The surface the binder covers is a stretch of helix with its neighbouring loops and strand edges, greasy and aromatic along most of its length and charged at one end. It belongs to a DUF4188 domain-containing protein from Bacteria. The binder is a 72-residue minibinder that lays a small sheet of strands across this patch. Structures and effects alike are computed, not measured: every effect described here rests on how a structure prediction model scores the interface, and whether any of these designs really binds is unknown.

Target sequence: MVVTQARMSAEIDGDFVVFLIGVQVNRLWKIWKWAPVFAAMPRMLDELGKHPELGLLHARGHFGLNSALMVQYWRSFEQLQAYATSQSQAHLPAWKNFNKAIGSNGDVGIWHETYLVRAGEYETVYNNMPAYGLGIAGRLRPASGRRRTAKGRLNRGDGGDQPDL

Starting binder sequence: MSLREKFVEILRREIPDEKFVVYQVEDFLVLMIGNKVGMQQRGMIITLGVRSEEDREKFRRLFEKFMEEISQ

In silico complex, binder last:
């Protein structure tokens, strides 16, 4: 893991999408209800990695005590939606079982949040980090010049108040 | 012999006095001991319901032993 000992900021051309999807396992002993969902995630990510035209730019998984979160960066909402539709119809027999589990007794919780990000309407900072997050989905630049401040990184151009970052 | 069956054989040697459940979906393995869960996803070892580092290390060692033996 190569750490960049500097403040870096990520940039990406054009609009993009941040998709957060999370699962909470409320009944761990009911493995048959949640395991197929967890098993499908690496397979889907491997498929998407082999087919960049489908629109996934980068994804990262995080695991808590009884939960998982995946952060996904997509080229467009249309590509995200098209892939989600294909998974519900053809790819994951476990998806039908997962939906049933959510609706029946609270054994598995699921949530998602989708954010449509317009070009320039974001800012990022990575200090003493390897390539991470939007820095993998896009590219990294030194956080210098106009990029020293959050306002400068937001591509607003005014360079006004000094942010506390 | 399935990955589940290979893992069960290892577990019977490594934790002979413990009850466990092994579940398999394709190449995904889940190990439950009591109310604690470890799983292996493409070489990554993840735990659920595990609060102590001692228990996390136990799951790690069991899955690492499994991955070592299936590579032979």
């Amino acid at each position: 893991m190569v750490v960049t000992q500097a403040r870096m900021s990520a940039e990406i051309d054009g609009d993009f999408v941040v998709f957060l999807i999370g699962v909470q396992v409320n009944r761990l002993w009911k493995i048959w209800k949640w395991a197929p969902v967890f098993a499908a995630m690496p397979r889907m990510l491997d498929e998407l990695g082999k087919h960049p035209e489908l629109g996934l730019l980068h994804a990262r998984g995080h695991f808590g005590l009884n939960s998982a979160l995946m952060v996904q960066y997509w080229r467009s909402f249309e590509q995200l939606q098209a892939y989600a539709t294909s998974q519900s119809q053809a790819h994951l027999p476990a998806w039908k079982n997962f939906n049933k589990a959510i609706g029946s007794n609270g054994d598995v919780g699921i949530w998602h949040e989708t954010y449509l990000v317009r070009a320039g309407e974001y800012e990022t900072v990575y200090n003493n980090m390897p390539a991470y997050g939007l820095g993998i989905a896009g590219r990294l630049r030194p956080a210098s010049g106009r990029r020293r401040t959050a306002k400068g990184r937001l591509n607003r151009g005014d360079g006004g108040d000094q942010p506390d970052l | 012999m399935s990955l589940r069956e290979k893992f069960v054989e290892i577990l019977r040697r490594e934790i002979p006095d413990e009850k466990f459940v092994v579940y398999q979906v394709e190449d995904f393995l889940v190990l439950m001991i009591g109310n604690k869960v470890g799983m292996q996803q493409r070489g990554m070892i993840i735990t659920l319901g595990v609060r102590s580092e001692e228990d996390r290390e136990k799951f790690r060692r069991l899955f690492e032993k499994f991955m070592e033996e299936i590579s032979q």

Both chains are numbered from one, so the same number can occur in each; the text says whose residue is meant. In the starting model, binder residues Y23, V25, F28, V30, M32, V37, M39 and L48 cover the target's greasy stretch, which includes I31, W32, W34, A35, F38 and A39. Binder residues E26, Q41 and R42 sit towards the charged end, near the target's P42, R43 and D46. Binder residues I46, G49 and R51 meet the target's F63 and L65. The parent sequence is the best design so far, and each round tests substitutions on it. At first, it is the starting design.

Q: Up, down, or flat: predicted binding after R42Y, in a binder loop?

A: Down, by a large margin in the prediction, so the parent sequence stays. Binder R42 packs against the target's P42. With tyrosine there, the model finds no placement it trusts, so no new contacts can be read. One inference is that the position needs its positive charge, since the acidic D46 of the target is close by and tyrosine is neutral.

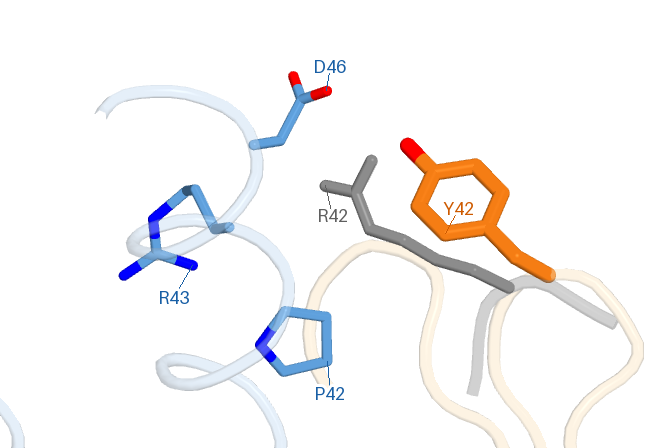
Close-up of R42Y laid onto the earlier design's pose, with the old side chain gray, the new one orange and the target's P42, R43 and D46 blue. In every panel, a dashed line is a polar contact in that particular model; the discussion ignores those that don't recur across predictions.

Q: In which direction does R42D, at the same loop position, push predicted binding?

A: Downward, and again far; the parent sequence is unchanged. The arginine's packing on the target's P42 has no dependable replacement, because the model does not settle on a pose. Aspartate reverses the charge, and a likely inference is that an acid is unwelcome so near the target's own acid, D46.

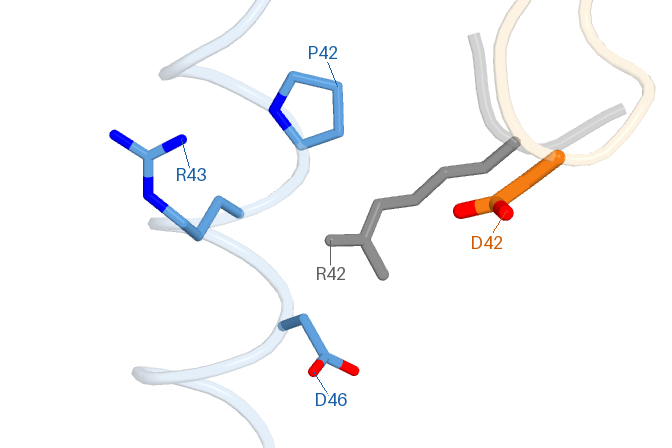
Close-up of R42D laid onto the earlier design's pose, with the target's P42, R43 and D46.

Q: Assess whether F28Y with T47F, on two neighbouring binder strands, damages predicted binding to the target.

A: It doesn't; binding is predicted to improve, and both substitutions are carried into the parent sequence. Binder F28 packs on the target's A35, F38 and A39, while Y28 shifts to A39 and P42. Position 47 only grazes the target: T47 brushes G64, and F47 brushes G64 and L65. Elsewhere, binder V25 gains A35, M39 exchanges W34 for A39, and I46 gains F38. The added greasy contact may help, but the round cannot say which substitution matters.

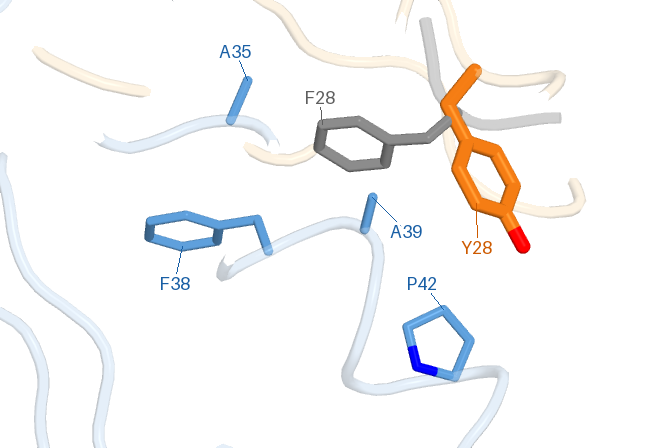
Close-up of F28Y, with the target's A35, F38, A39 and P42.

Q: Up, down, or flat: predicted binding after E26H with Q41R, both towards the charged end of the patch?

A: Down, far down in the prediction, and neither is kept. Binder E26 has a salt bridge with the target's R43; H26 only packs against it. Q41 gives up packing on P42 and a side-chain hydrogen bond to the backbone of F38, and R41 forms a salt bridge with D46. Yet the neighbouring R42 loses its own bridge to D46 and its packing on P42. Binder V30 also loses W34, while M39 gains A35 and L48 gains F38. The inference is that the new arginine replaces a charge pair instead of adding one, though the two substitutions remain untangled.

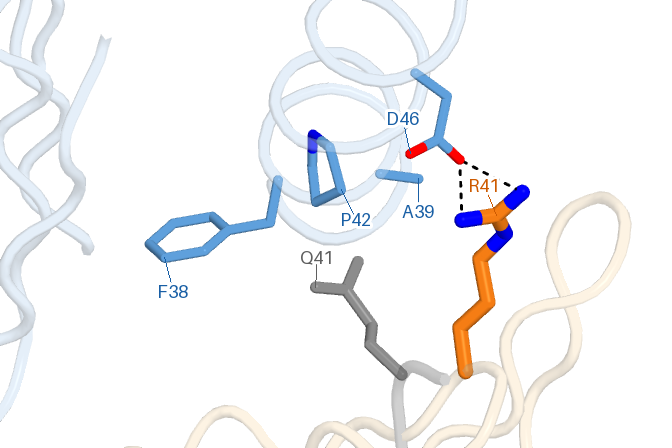
Close-up of Q41R, with the target's F38, A39, P42 and D46.

Q: In which direction do Q41N and L48Y together push predicted binding?

A: Downward, by a large margin, so the parent sequence holds. Binder L48 lies on strand 4 against the target's L28, W34 and N66, and Q41 contacts P42 and the backbone of F38. With both changed, the model offers no reliable pose. Tyrosine is bulkier than leucine and carries a polar hydroxyl, which may suit this mostly greasy spot poorly, but the asparagine could equally share the blame.

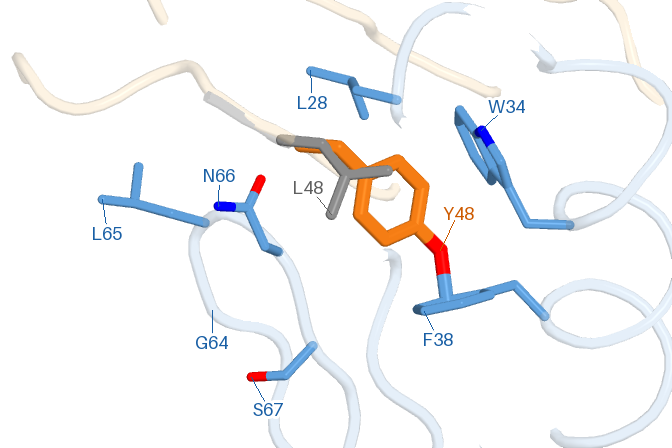
Close-up of L48Y, with the target's L28, W34, F38, G64, L65, N66 and S67.

Q: Assess whether E26H, now on its own, damages predicted binding to the target.

A: It does; predicted binding suffers badly, and glutamate stays in the parent sequence. Binder E26 sits in a loop and pairs its negative charge with the target's positive R43. The histidine variant has no pose the model stands behind. Losing that acid opposite R43 is a reasonable inference for the drop in this version of the binder.

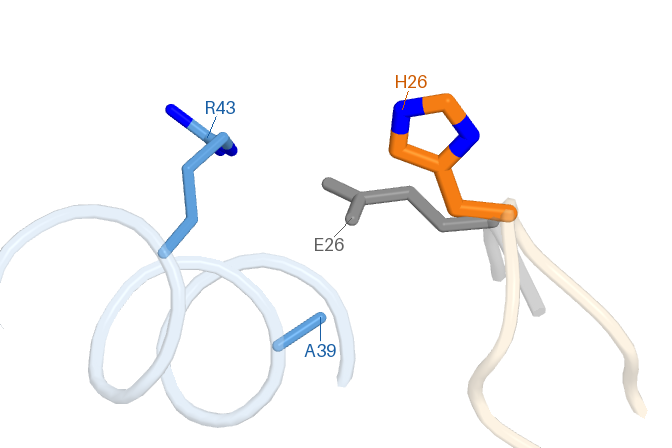
Close-up of E26H laid onto the earlier design's pose, with the target's A39 and R43.

Q: Up, down, or flat: predicted binding after Y28L with I45V?

A: Up, plainly, in the prediction, and both enter the parent sequence. Binder Y28 packs on the target's A39 and P42; L28 returns to A35, F38 and A39. Position 45 has no lasting contact with the target before or after. Around them, binder M39 trades A39 for W34, Q41 moves its side-chain hydrogen bond from the backbone of F38 to that of A39 and packs there too, and I46 loses F38. A purely greasy side chain plausibly suits this greasy helix face, although I45V is not ruled out as a contributor.

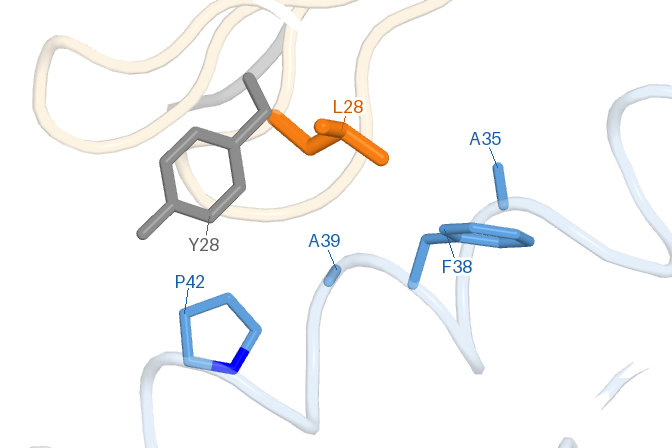
Close-up of Y28L, with the target's A35, F38, A39 and P42.

Q: In which direction do M39W and L48D together push predicted binding?

A: Downward, and steeply; the parent sequence is kept. Binder M39 packs on the target's W34 and F38, and L48 on L28, W34, F38 and N66. Neither replacement comes with a trustworthy placement. Putting a charged aspartate where leucine meets mostly greasy residues is the likelier culprit by inference, but the larger tryptophan is not cleared.

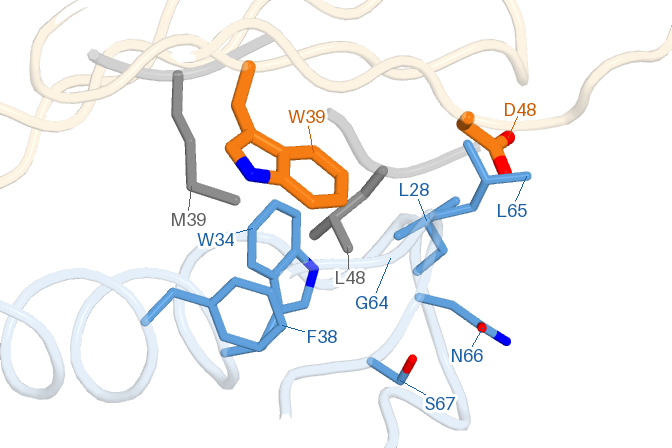
Close-up of M39W and L48D, with the target's L28, W34, F38, G64, L65, N66 and S67.

Q: Assess whether E26H, tried on the current parent sequence, damages predicted binding to the target.

A: It doesn't; binding is predicted to be stable, and with no gain the parent sequence keeps E26. The glutamate packs on the target's A39 and R43 and bridges to R43, while H26 merely grazes R43. The contacts do not explain why so much can be lost at no predicted cost, or why the same substitution did so poorly before Y28L and I45V came in.

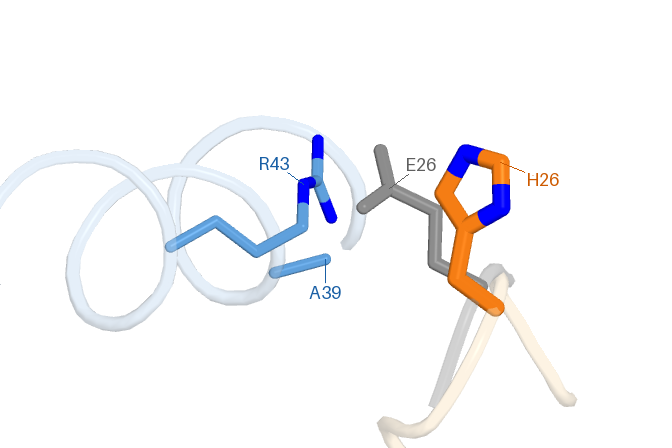
Close-up of E26H, with the target's A39 and R43.

Q: Up, down, or flat: predicted binding after I10F, in the binder's first helix, with Y23E, on its first strand?

A: Down, with a large predicted loss, and neither is adopted. I10 has no steady contact with the target, whereas binder Y23 packs on I31, W32 and A35. The model cannot place the double variant with confidence. Swapping an aromatic ring for a charged chain on this greasy ground is a plausible cause, though I10F came along with it.

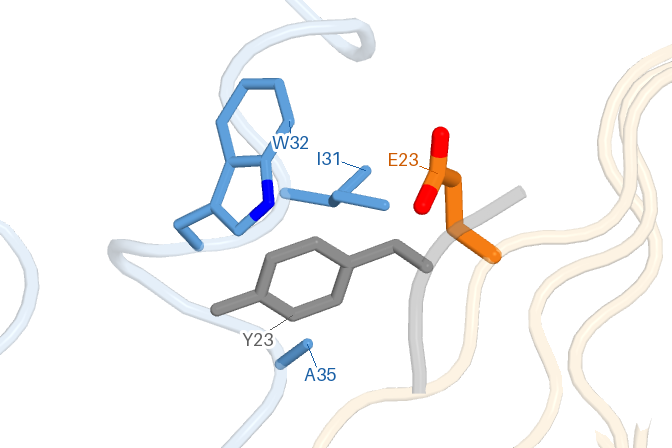
Close-up of Y23E, with the target's I31, W32 and A35.

Q: In which direction does Q41M, on strand 3, push predicted binding?

A: Nowhere; it is predicted to stay put, and the parent sequence keeps Q41. The glutamine hydrogen-bonds through its side chain to the backbone of the target's A39 and packs on A39 and P42. M41 retains only the packing on P42. The inference is that this hydrogen bond is worth little here, or that methionine's greasier chain makes up for it.

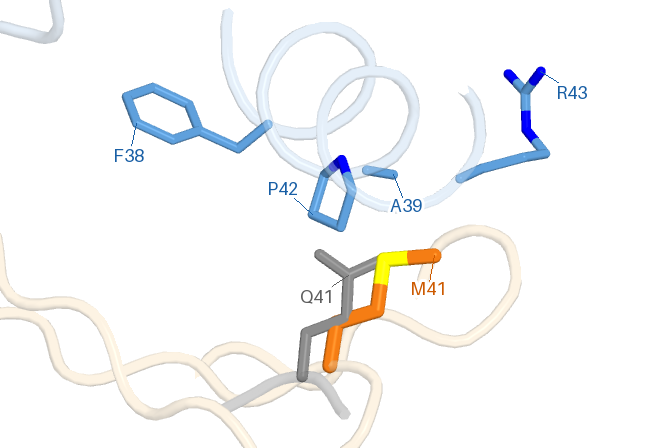
Close-up of Q41M, with the target's F38, A39, P42 and R43.

Q: Assess whether E26T damages predicted binding to the target.

A: It does; predicted binding suffers greatly, and E26 remains. The glutamate's packing on the target's A39 and R43 and its bridge to R43 give way to a variant with no dependable pose. Charge alone cannot be the answer, since histidine is tolerated in this same parent sequence. Threonine is also much smaller, and that may leave too little side chain to meet R43.

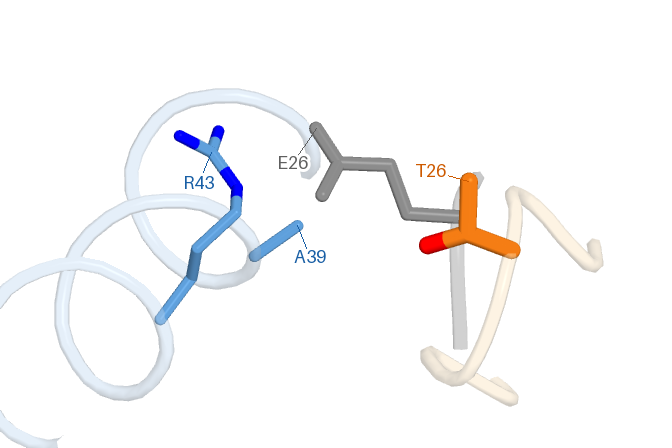
Close-up of E26T laid onto the earlier design's pose, with the target's A39 and R43.

Q: Up, down, or flat: predicted binding after F47M with R51E?

A: Down, by a plain but not extreme margin in the prediction, so both are dropped. Binder F47 just brushes the target's G64 and L65, and M47 just brushes G64. Position 51 packs on L65 as arginine and as glutamate. What clearly goes is a hydrogen bond from the backbone of binder G49 to N66. That loss may account for some of the drop, but the pair doesn't show which substitution causes it.

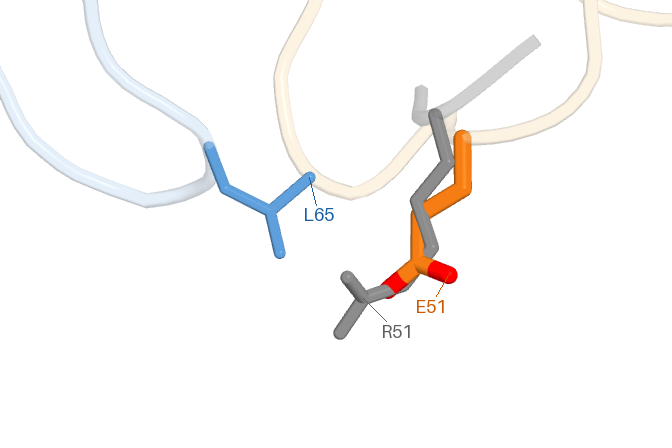
Close-up of R51E, with the target's L65.

Q: In which direction do V30T and R42K together push predicted binding?

A: Downward, plainly, and the parent sequence stands. Binder V30 packs on the target's I31, and T30 keeps that and adds W34. Binder R42 packs on R43 and bridges to D46, while K42 has no steady contact; Q41 also stops packing on A39. The lost charge pair with D46 is the more natural inference, because lysine keeps the charge but not the bridge. Still, threonine's part is not isolated.

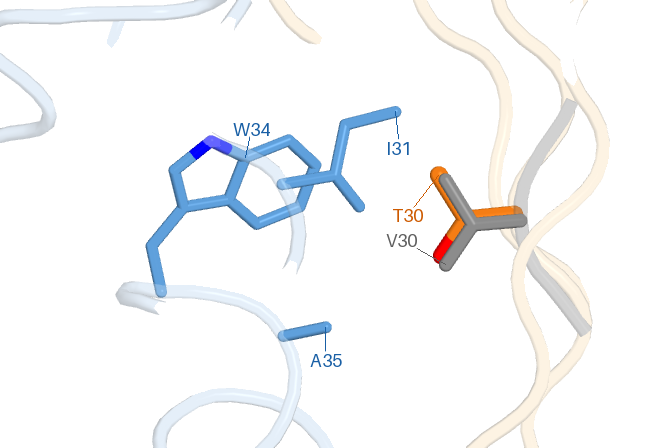
Close-up of V30T, with the target's I31, W34 and A35.

Q: Assess whether V50A, in the loop after strand 4, damages predicted binding to the target.

A: It does; predicted binding suffers plainly, and V50 is retained. Valine and alanine alike scarcely reach the target's L65. The visible change is next door, where the backbone of binder G49 loses its hydrogen bond to N66. Perhaps the smaller side chain holds the loop less well, but the contacts do not show that directly.

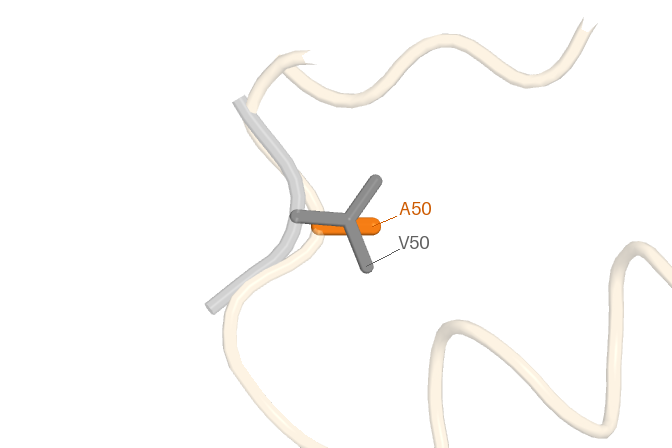
Close-up of V50A, where no target residue is close enough to be drawn.

Q: Up, down, or flat: predicted binding after Y23P with E26D?

A: Down, and far, in the prediction; the parent sequence is untouched. Binder Y23 covers the target's I31, W32 and A35, and E26 packs on A39 and R43 and bridges to R43. No firm pose emerges for the pair. Proline removes the aromatic ring and fits poorly within a strand, so it is a fair suspect, but the shorter acid at 26 might contribute.

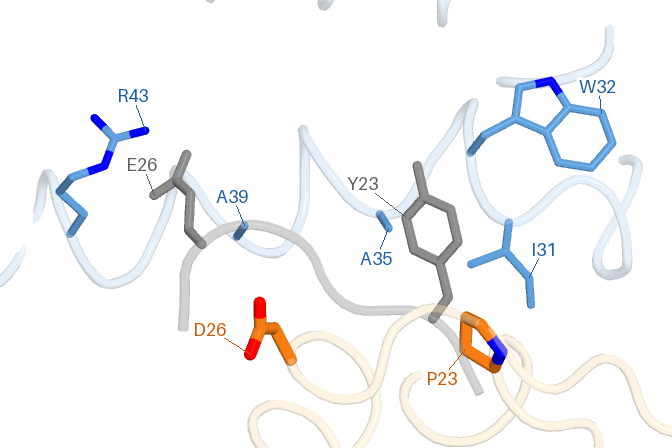
Close-up of Y23P and E26D laid onto the earlier design's pose, with the target's I31, W32, A35, A39 and R43.

Q: In which direction do Y23E and F47H together push predicted binding?

A: Downward, by a large margin, and both are set aside. The tyrosine's packing on the target's I31, W32 and A35 is again replaced by an acid, and F47, which only skims G64 and L65, by histidine. The model reaches no confident arrangement. As with the earlier Y23E pair, a charge on greasy ground is the natural inference, without proof that it acts alone.

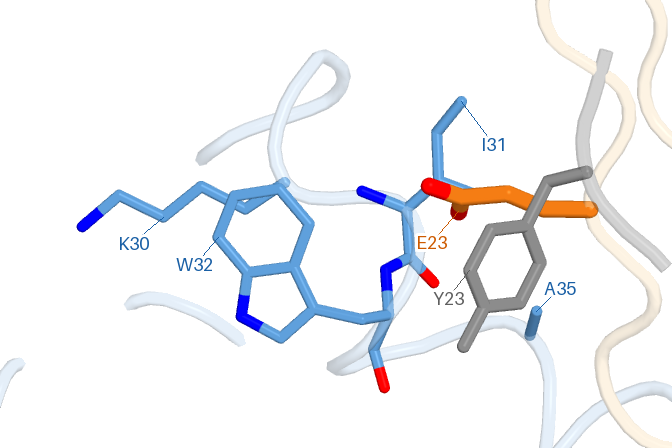
Close-up of Y23E laid onto the earlier design's pose, with the target's K30, I31, W32 and A35.

Q: Assess whether Q41R, by itself on the current parent sequence, damages predicted binding to the target.

A: It doesn't; binding is predicted to improve plainly, and R41 joins the parent sequence. Glutamine's side-chain hydrogen bond to the backbone of the target's A39 and its packing on A39 are lost. R41 keeps P42 and gains a salt bridge with D46. This time binder R42 keeps its own bridge to D46, so the inference is that the new charge pair adds to the old one. Binder I46 also gains F38, while L28 loses A35.

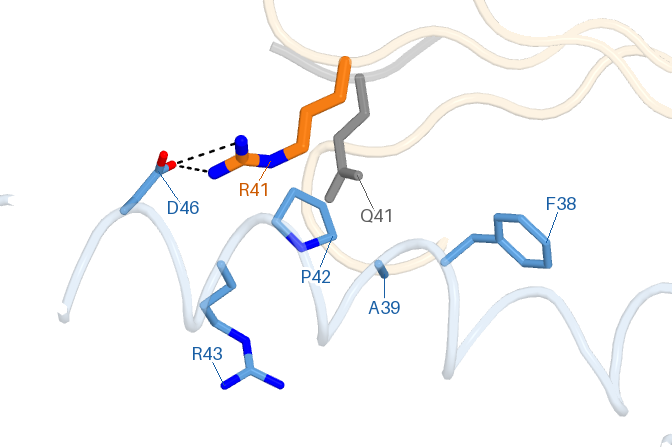
Close-up of Q41R, with the target's F38, A39, P42, R43 and D46.

Q: Up, down, or flat: predicted binding after L48A?

A: Down, with a large predicted loss, so L48 stays. The leucine packs on the target's V25, L28, W34, F38 and N66; A48 holds on to L28 alone. The backbone hydrogen bond from binder G49 to N66 goes as well. Alanine is greasy but small, so the inference is that this spot needs bulk as well as a nonpolar character.

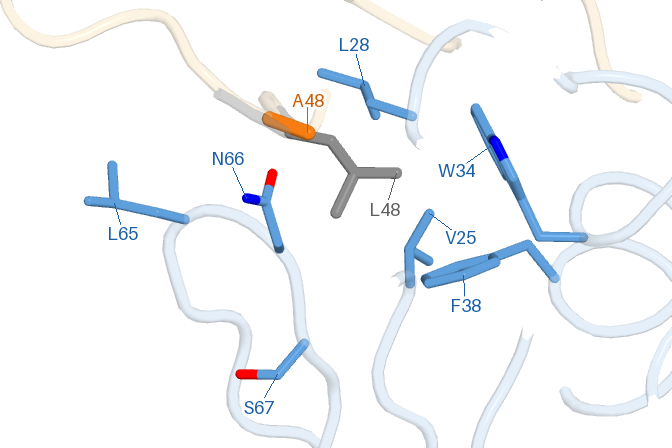
Close-up of L48A, with the target's V25, L28, W34, F38, L65, N66 and S67.

Q: Which design is the overall best, and how does it differ from the start?

A: It is the parent sequence that took in Q41R. Against the starting design it carries F28L, Q41R, I45V and T47F, and it is predicted to bind far better, with a confidently modelled interface.

Final binder sequence: MSLREKFVEILRREIPDEKFVVYQVEDLLVLMIGNKVGMQRRGMVIFLGVRSEEDREKFRRLFEKFMEEISQ

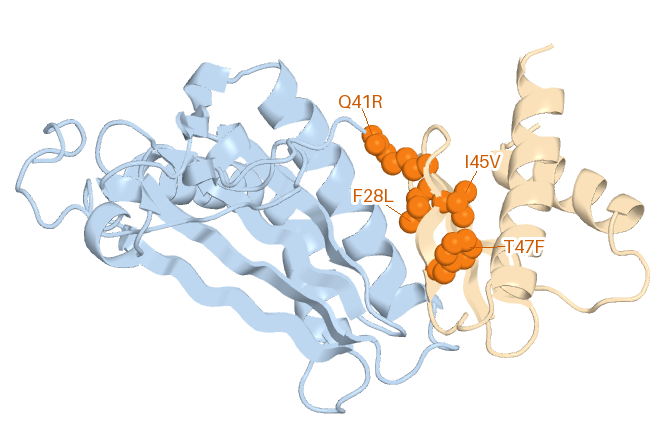
The whole final complex, with the target pale blue, the binder pale orange and the side chains that differ from the start shown as orange spheres.

Q: What does this target want from a binder?

A: The predictions favor a greasy strand surface over the target's helix, with positive charge at the end near D46. At binder position 48 they favor a leucine: alanine alone costs a great deal, and tyrosine and aspartate both appear in pairs that fail badly. At 23 they favor an aromatic tyrosine over I31, W32 and A35; glutamate and proline do poorly there, though always alongside another substitution. At 28, leucine belongs to the best design, but it arrived together with I45V.

Near D46, the predictions favor arginine at both 41 and 42. At 42, tyrosine and aspartate are each heavily penalized, and lysine appears only in a losing pair. At 41, methionine is merely neutral, and arginine helps when R42 keeps its own bridge. Opposite R43, glutamate at 26 is the safe choice: threonine fails, while histidine's result depends on the rest of the binder. In the loop after strand 4, it is best to keep V50, whose trimming coincides with the loss of G49's hydrogen bond to N66. Above all, the predictions advise against placing acids on the greasy patch or beside D46, and against shrinking the leucine at 48.